# Binder mutants against a polymerase nucleotidyl transferase domain-containing protein

The target was a polymerase nucleotidyl transferase domain-containing protein from Hyphomicrobiales.

Target sequence: MMSQDEIKRRILAMQSELQARGVSHIALFGSRARGDARPDSDVDLMIDVDDPRFSIIDLVGVEQDLSEHIGLPVQITLRRSLSERLARATRDERIELF

Starting minibinder: SQERKFQINKDIAAVIREVLLNLREPGAVERFARDLREIKRKASAAGRESERAFNKQARRLLTLLIEKLEARGADPRAIRGLKEVRRELFGN

A model of the two together, with the target as the first chain:
Amino acid sequence: MMSQDEIKRRILAMQSELQARGVSHIALFGSRARGDARPDSDVDLMIDVDDPRFSIIDLVGVEQDLSEHIGLPVQITLRRSLSERLARATRDERIELF
Amino acid sequence: SQERKFQINKDIAAVIREVLLNLREPGAVERFARDLREIKRKASAAGRESERAFNKQARRLLTLLIEKLEARGADPRAIRGLKEVRRELFGN
């Protein structure tokens, strides 16, 4: 099973590309952050975007490229779209990458 | 399998992209619904894991699409149609 550290390393290797595409911050959460992931668990990522022109097409493209680069399915959640309940539920497990 | 999850996510992303780019064309939401149901059918036929992967990703992206279209004041008929597809597939 791919380690959390390897997942983090692969994401950080894309930092400049992700920032150029409008991703200003990214955090790992969910089972991969908690350490209770199954080998086939998705990689749950929470992102900030500061560009108001960042569209769902951009989100889907970033998600697909991250999935290919990491080698695991990626699901991106926009931080600004989190409910307060979900934001609180994930607060202590988040691992800020950049 | 992870390869099947990749393909399901890729297929969903393609139909989401197509409906967004062609939203003003007559029948765009109907074509979206047809294509998304076909992906669901194939995922369900492949097994329970594939079906869960489809439901999770499709519900998430369709919800985000609706929110973005509402925020920018897109055609209310198209938004209602997309909400009906979400209700049909996911019950909400």
């Amino acid at each position: 099973m791919m380690s959390q550290d390897e997942i983090k390393r692969r994401i950080l290797a894309m930092q400049s590309e992700l920032q150029a595409r409008g991703v200003s911050h990214i955090a790992l959460f969910g089972s991969r952050a908690r350490g209770d992931a199954r080998p086939d668990s998705d990689v749950d990522l929470m992102i900030d975007v500061d560009d108001p022109r960042f569209s769902i097409i951009d989100l889907v493209g970033v998600e697909q490229d991250l999935s290919e680069h990491i080698g695991l399915p990626v699901q991106i959640t926009l931080r600004r779209s989190l409910s307060e309940r979900l934001a609180r539920a994930t607060r202590d497990e988040r691992i800020e990458l950049f | 399998s992870q390869e099947r999850k990749f393909q399901i996510n890729k297929d969903i992303a393609a139909v989401i992209r197509e409906v967004l780019l062609n939203l003003r064309e007559p029948g765009a939401v109907e074509r979206f619904a047809r294509d998304l149901r076909e992906i669901k059918r194939k995922a369900s036929a492949a097994g329970r894991e594939s079906e869960r992967a489809f439901n999770k990703q499709a519900r998430r992206l369709l919800t985000l699409l609706i929110e973005k279209l509402e925020a920018r004041g897109a055609d209310p008929r198209a938004i209602r149609g997309l909400k009906e597809v979400r209700r049909e597939l996911f019950g909400n």

All structures and outcomes here were predicted by computer, and none was measured in an experiment.

## Binder helix 1 against the target's helix and loops

I16K was predicted to bind far more weakly than the starting design. Binder Ile16, in helix 1, had rested against target Ile56, and with lysine there the binder could not be placed reliably. The likely cause was a charge pushed against a nonpolar surface.

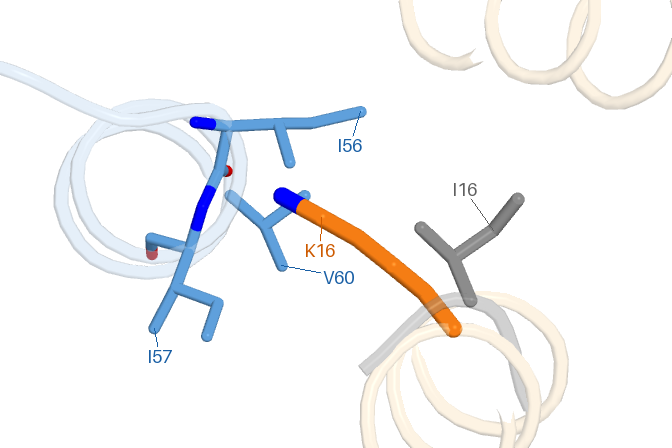
I16K overlaid on the earlier pose, with the old side chain in gray, the new one in orange and target Ile56, Ile57 and Val60 in blue. Only one of the repeated predictions is pictured each time, with dashes for its possible hydrogen bonds; only those that persist from model to model count as bonds in the text.

F6M was predicted to strengthen binding greatly and became the running best. Binder Phe6, in helix 1, had lain against target Ser67 and the loop residues Gly71, Leu72 and Pro73. Methionine kept the loop contacts and gave up Ser67. Elsewhere, binder Ala13 shifted from target Val60 to Gln64, and binder Lys56 lost touch with target Gln75. A flexible nonpolar chain may have fitted this loop better than a rigid ring, though the contacts alone did not explain so large a gain.

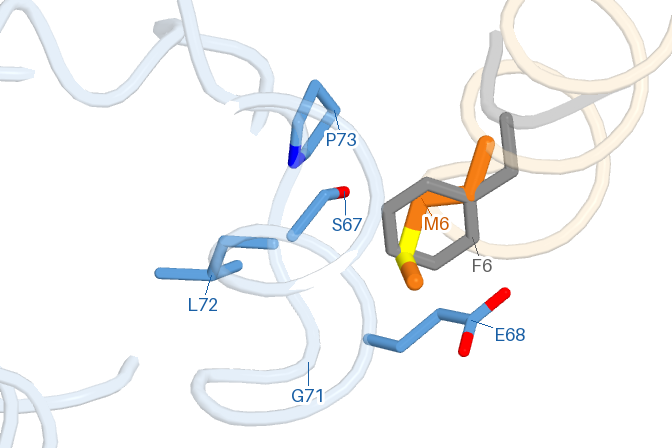
F6M beside target Ser67, Glu68, Gly71, Leu72 and Pro73.

## Around target Glu63, Asp42 and Val60

R60Q, made with Met6 in place, was predicted to weaken binding sharply. Binder Arg60, in helix 3, had formed a salt bridge with target Glu63, leaned on Gln75 and hydrogen-bonded to the backbone of Ile76. Glutamine, shorter and neutral, probably could not link the target's helix and strand in this way, and no dependable complex emerged.

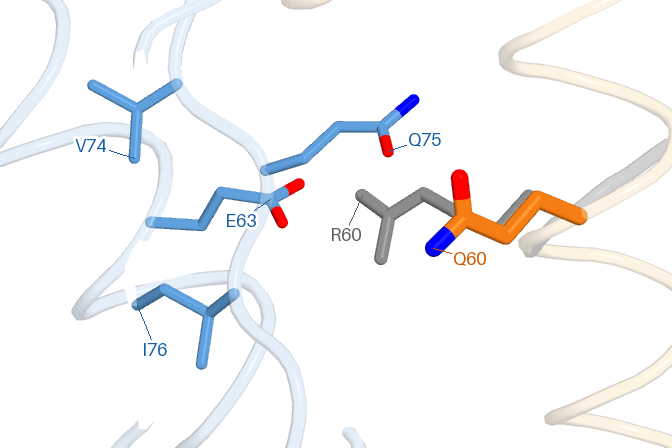
R60Q overlaid on the earlier pose, near target Glu63, Val74, Gln75 and Ile76.

K5R left predicted binding about the same and was not kept. Binder Lys5, in helix 1, had hydrogen-bonded to the backbone of target Asp40, paired with the charge of Asp42 and touched Pro73. Arginine reproduced all of this, so either long, positive side chain appeared to suit the acidic loop.

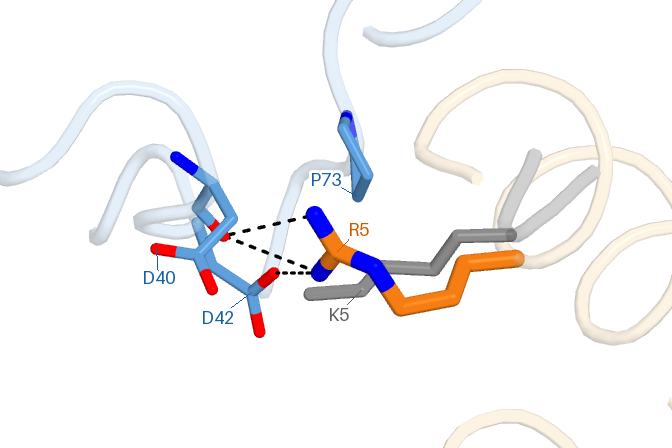
K5R with target Asp40, Asp42 and Pro73.

The R60A mutant was predicted to bind far more weakly than the running best, and its position on the target was uncertain. A methyl group offered nothing to replace the reach of binder Arg60 to target Glu63, Gln75 and Ile76. With so small a replacement, lost interactions were a likelier explanation than crowding.

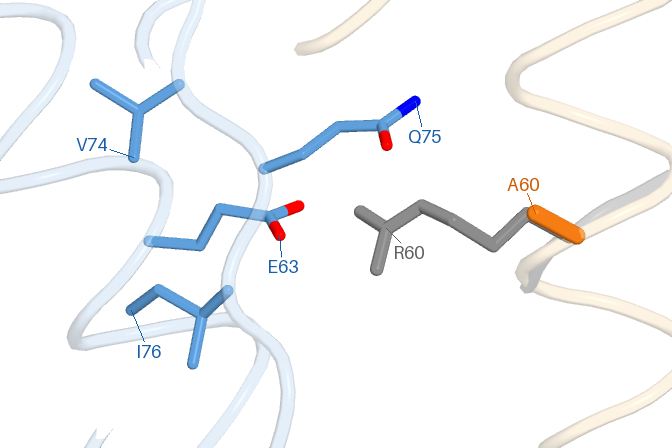
R60A superimposed on the earlier pose, with target Glu63, Val74, Gln75 and Ile76.

R17Q was predicted to weaken binding. Binder Arg17, in helix 1, had touched target Ile57 in the starting design but had no consistent partner in the running best, whereas glutamine settled against target Val60. The contacts did not account for the decline. One possibility was that arginine's charge had helped at a distance, given the acidic residues on this face of the target.

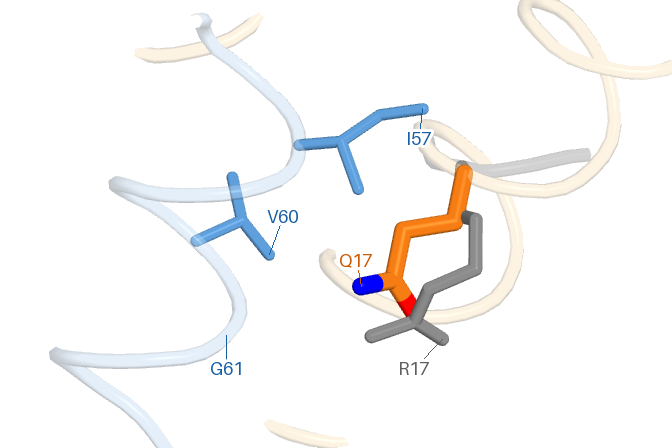
R17Q near target Ile57, Val60 and Gly61.

With R60K, predicted binding was again far weaker. Lysine preserved the positive charge of binder Arg60, yet gave no trustworthy bound arrangement. Charge alone therefore seemed insufficient. Arginine's longer reach and flat guanidinium group, which donates hydrogen bonds in several directions, were probably needed to engage target Glu63 and the Ile76 backbone together.

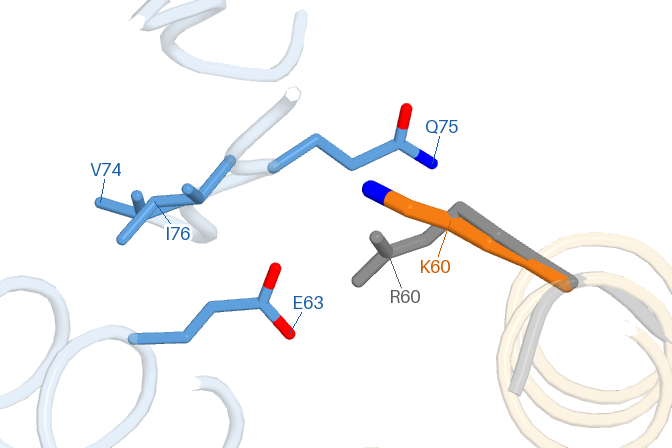
R60K placed on the earlier pose, beside target Glu63, Val74, Gln75 and Ile76.

The K5I mutant was predicted to bind more weakly. Isoleucine at binder position 5 still touched target Pro73, but the salt bridge to Asp42 and the hydrogen bond to the Asp40 backbone disappeared. In this background those polar contacts, which arginine had preserved, appeared to matter.

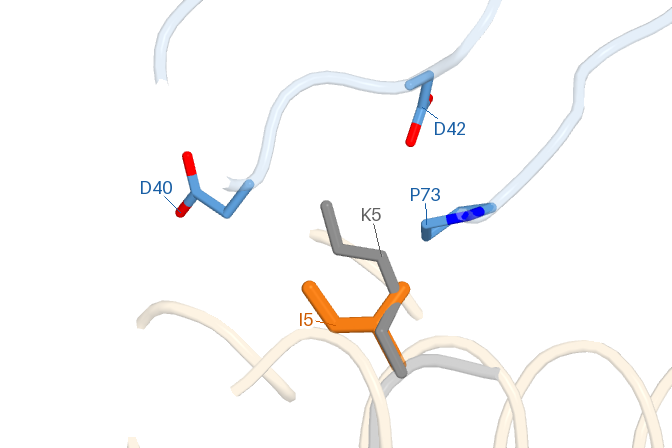
K5I with target Asp40, Asp42 and Pro73.

## Along the target helix from Ile56 to Glu68

A13L was predicted to weaken binding severely. Binder Ala13, in helix 1, had sat against target Gln64, and the leucine mutant found no convincing placement. Alanine lets helices approach closely, so the larger side chain may have held the two surfaces apart.

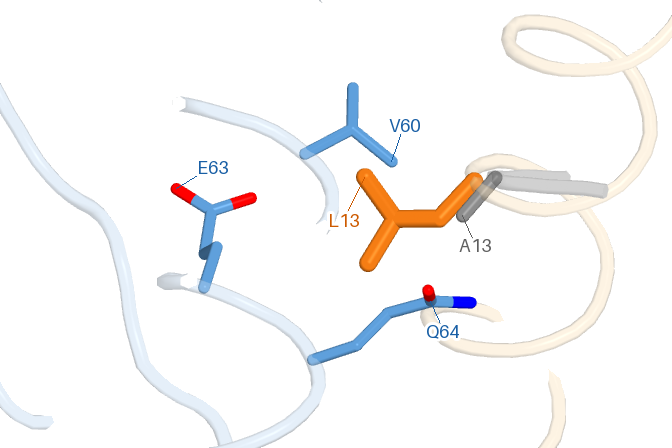
A13L near target Val60, Glu63 and Gln64.

K10S gave a design that was predicted to bind more weakly. In the running best, binder Lys10 reached from helix 1 to form a salt bridge with target Glu68, while serine only grazed target Gln64. The loss of that charge pair may have been responsible, as may serine's lower tendency to form a helix.

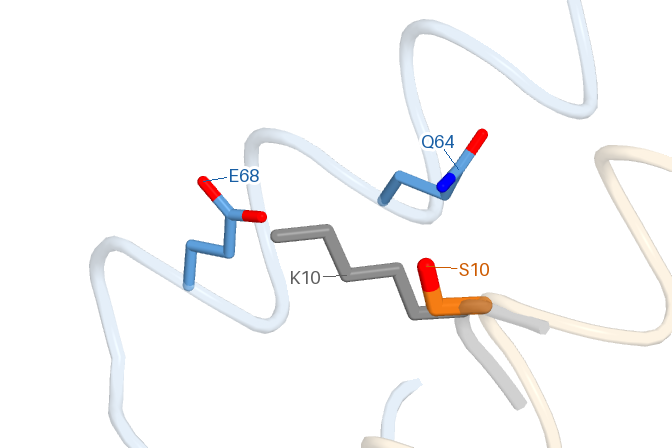
K10S with target Gln64 and Glu68.

The L65I mutant was predicted to bind far more weakly. Binder Leu65, in helix 3, had nestled against target Ile56, and after the mutation the model could not settle on a reliable complex. Isoleucine matches leucine in size and greasiness but branches closer to the backbone, which suggested that shape or helix stability mattered here.

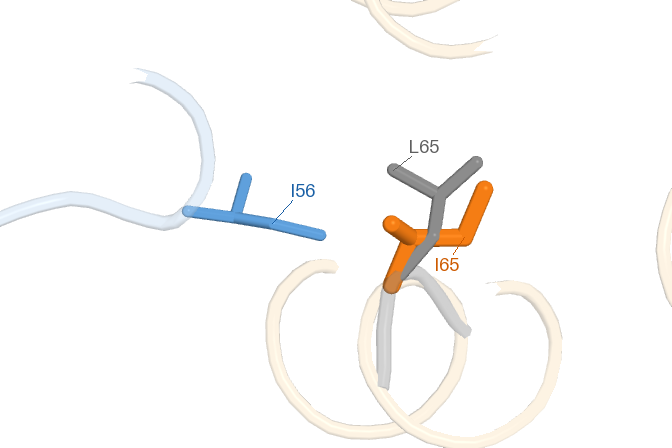
L65I overlaid on the earlier pose, next to target Ile56.

Q57A was also predicted to weaken binding by a large margin. Binder Gln57, in helix 3, had hydrogen-bonded to target Glu63, the residue that binder Arg60 engaged as well. Alanine's side chain cannot make that bond, and the binder's placement became doubtful. The polar network around target Glu63 thus seemed to need the glutamine as well as the arginine.

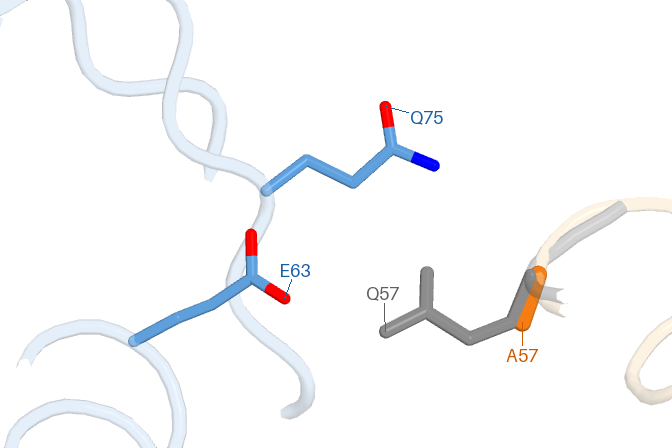
Q57A superimposed on the earlier pose, with target Glu63 and Gln75.

## Around target Ser55, Ile56 and Ile57

The L20Y mutant was predicted to bind more tightly and became the running best, carrying F6M/L20Y. Binder Leu20, in helix 1, had touched only target Ile57, whereas tyrosine covered Ile56 too. Binder Ile16 also regained its contact with target Ile56, while the salt bridge from binder Lys10 to target Glu68 was lost. The broad ring probably covered the nonpolar patch more fully, and the gain suggested that this salt bridge was dispensable.

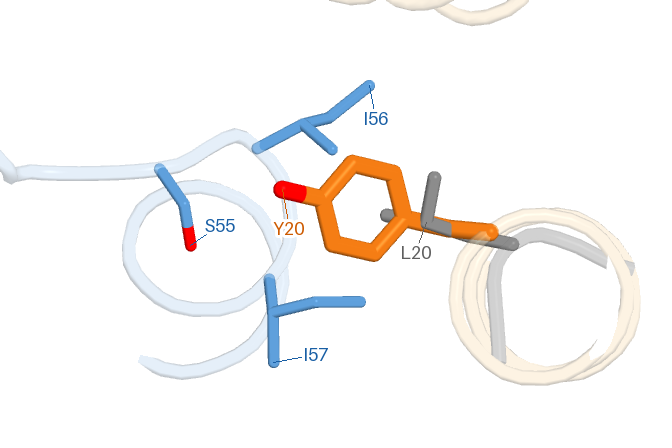
L20Y beside target Ser55, Ile56 and Ile57.

K68D was predicted to strengthen binding further and was carried forward. Binder Lys68, in helix 3, had stood near target Arg80, positive against positive. Aspartate instead tucked against target Ser55 and Ile56 and accepted a hydrogen bond from the Ile56 backbone. Binder Arg72 came into contact with target Ser55, while binder Ile16 and Leu64 parted from target Ile56 and Leu59, respectively. Aspartate is well suited to the exposed backbone NH groups at the start of a helix. Both that bond and relief from repulsion could have helped, and this mutant did not separate them.

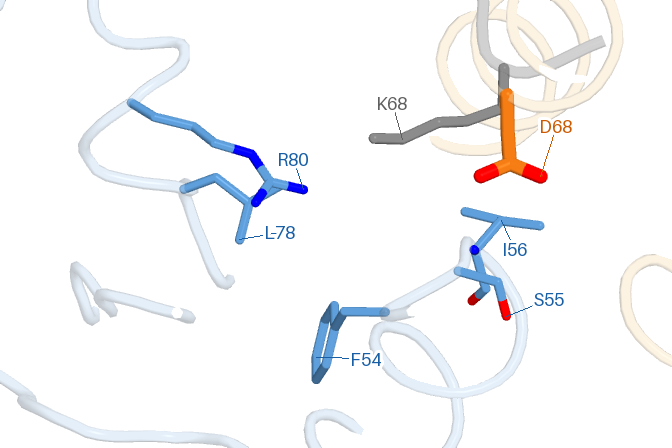
K68D with target Phe54, Ser55, Ile56, Leu78 and Arg80.

## The target loops at Asp40 and Pro73

Q2H made no appreciable difference to predicted binding, and the running best stayed as it was. Binder Gln2, at the start of helix 1, had hydrogen-bonded to the backbone of target Pro39 and touched Asp40. Histidine lost the bond, stayed against Asp40 and added contact with target Leu72 and Pro73, apparently an even trade.

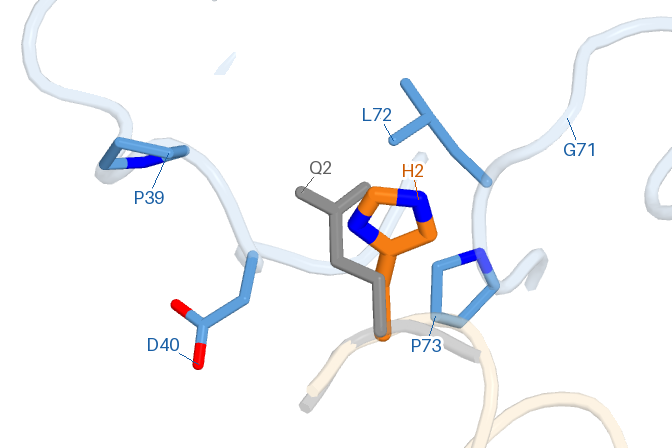
Q2H near target Pro39, Asp40, Gly71, Leu72 and Pro73.

K5I, now made on F6M/L20Y/K68D, was predicted to bind about as tightly as the running best and was not kept. As before, binder Ile5 retained target Pro73 and lost the polar links to Asp40 and Asp42, so the local contacts did not explain why the earlier penalty had vanished. Perhaps a firmer hold around target Ile56 had made the design less dependent on the acidic loop.

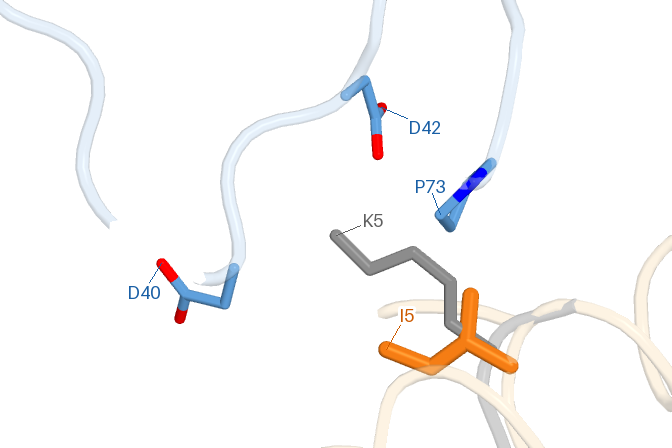
K5I beside target Asp40, Asp42 and Pro73.

## The whole interface

The best design of the series was F6M/L20Y/K68D, which was predicted to bind far more tightly than the start, with a confidently modelled interface.

Its sequence: SQERKMQINKDIAAVIREVYLNLREPGAVERFARDLREIKRKASAAGRESERAFNKQARRLLTLLIEDLEARGADPRAIRGLKEVRRELFGN

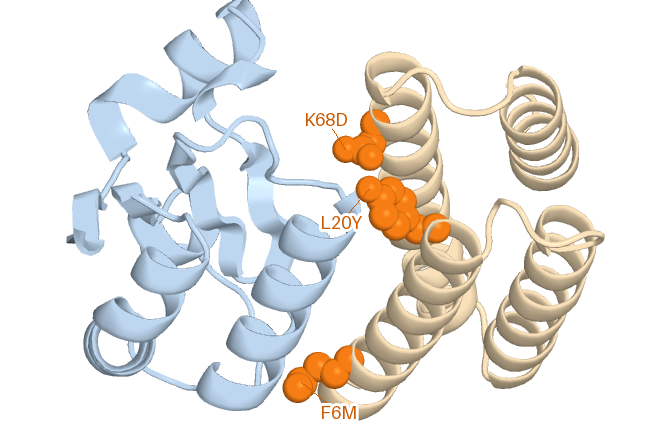
The whole complex, with the target in pale blue, the binder in pale orange and the side chains changed by F6M/L20Y/K68D as orange spheres.

The predictions favored a polar center on binder helix 3, with Arg60 spanning target Glu63, Gln75 and the Ile76 backbone, and binder Gln57 also bonding to target Glu63. Lysine, glutamine and alanine were all poor substitutes at binder position 60, as was alanine at 57.

Around target Ser55, Ile56 and Ile57, they favored a binder with tyrosine at 20, leucine at 65 and aspartate at 68, combining nonpolar cover with a backbone hydrogen bond. Binder position 13, facing the target helix, did better as a small alanine, and position 6 as a flexible methionine against the target's Gly71 to Pro73 loop. The edge near target Asp40 was more tolerant. Glutamine or histidine served at binder position 2, and lysine or arginine at 5, where charge seemed to matter only in the earlier background.

The predictions argued against giving the binder lysine at 16 or 68, phenylalanine at 6, extra bulk at 13 or branching next to the backbone at 65. They also favored keeping binder Lys10 and Arg17 over the shorter, neutral residues tried, although neither held the same target contact throughout the series.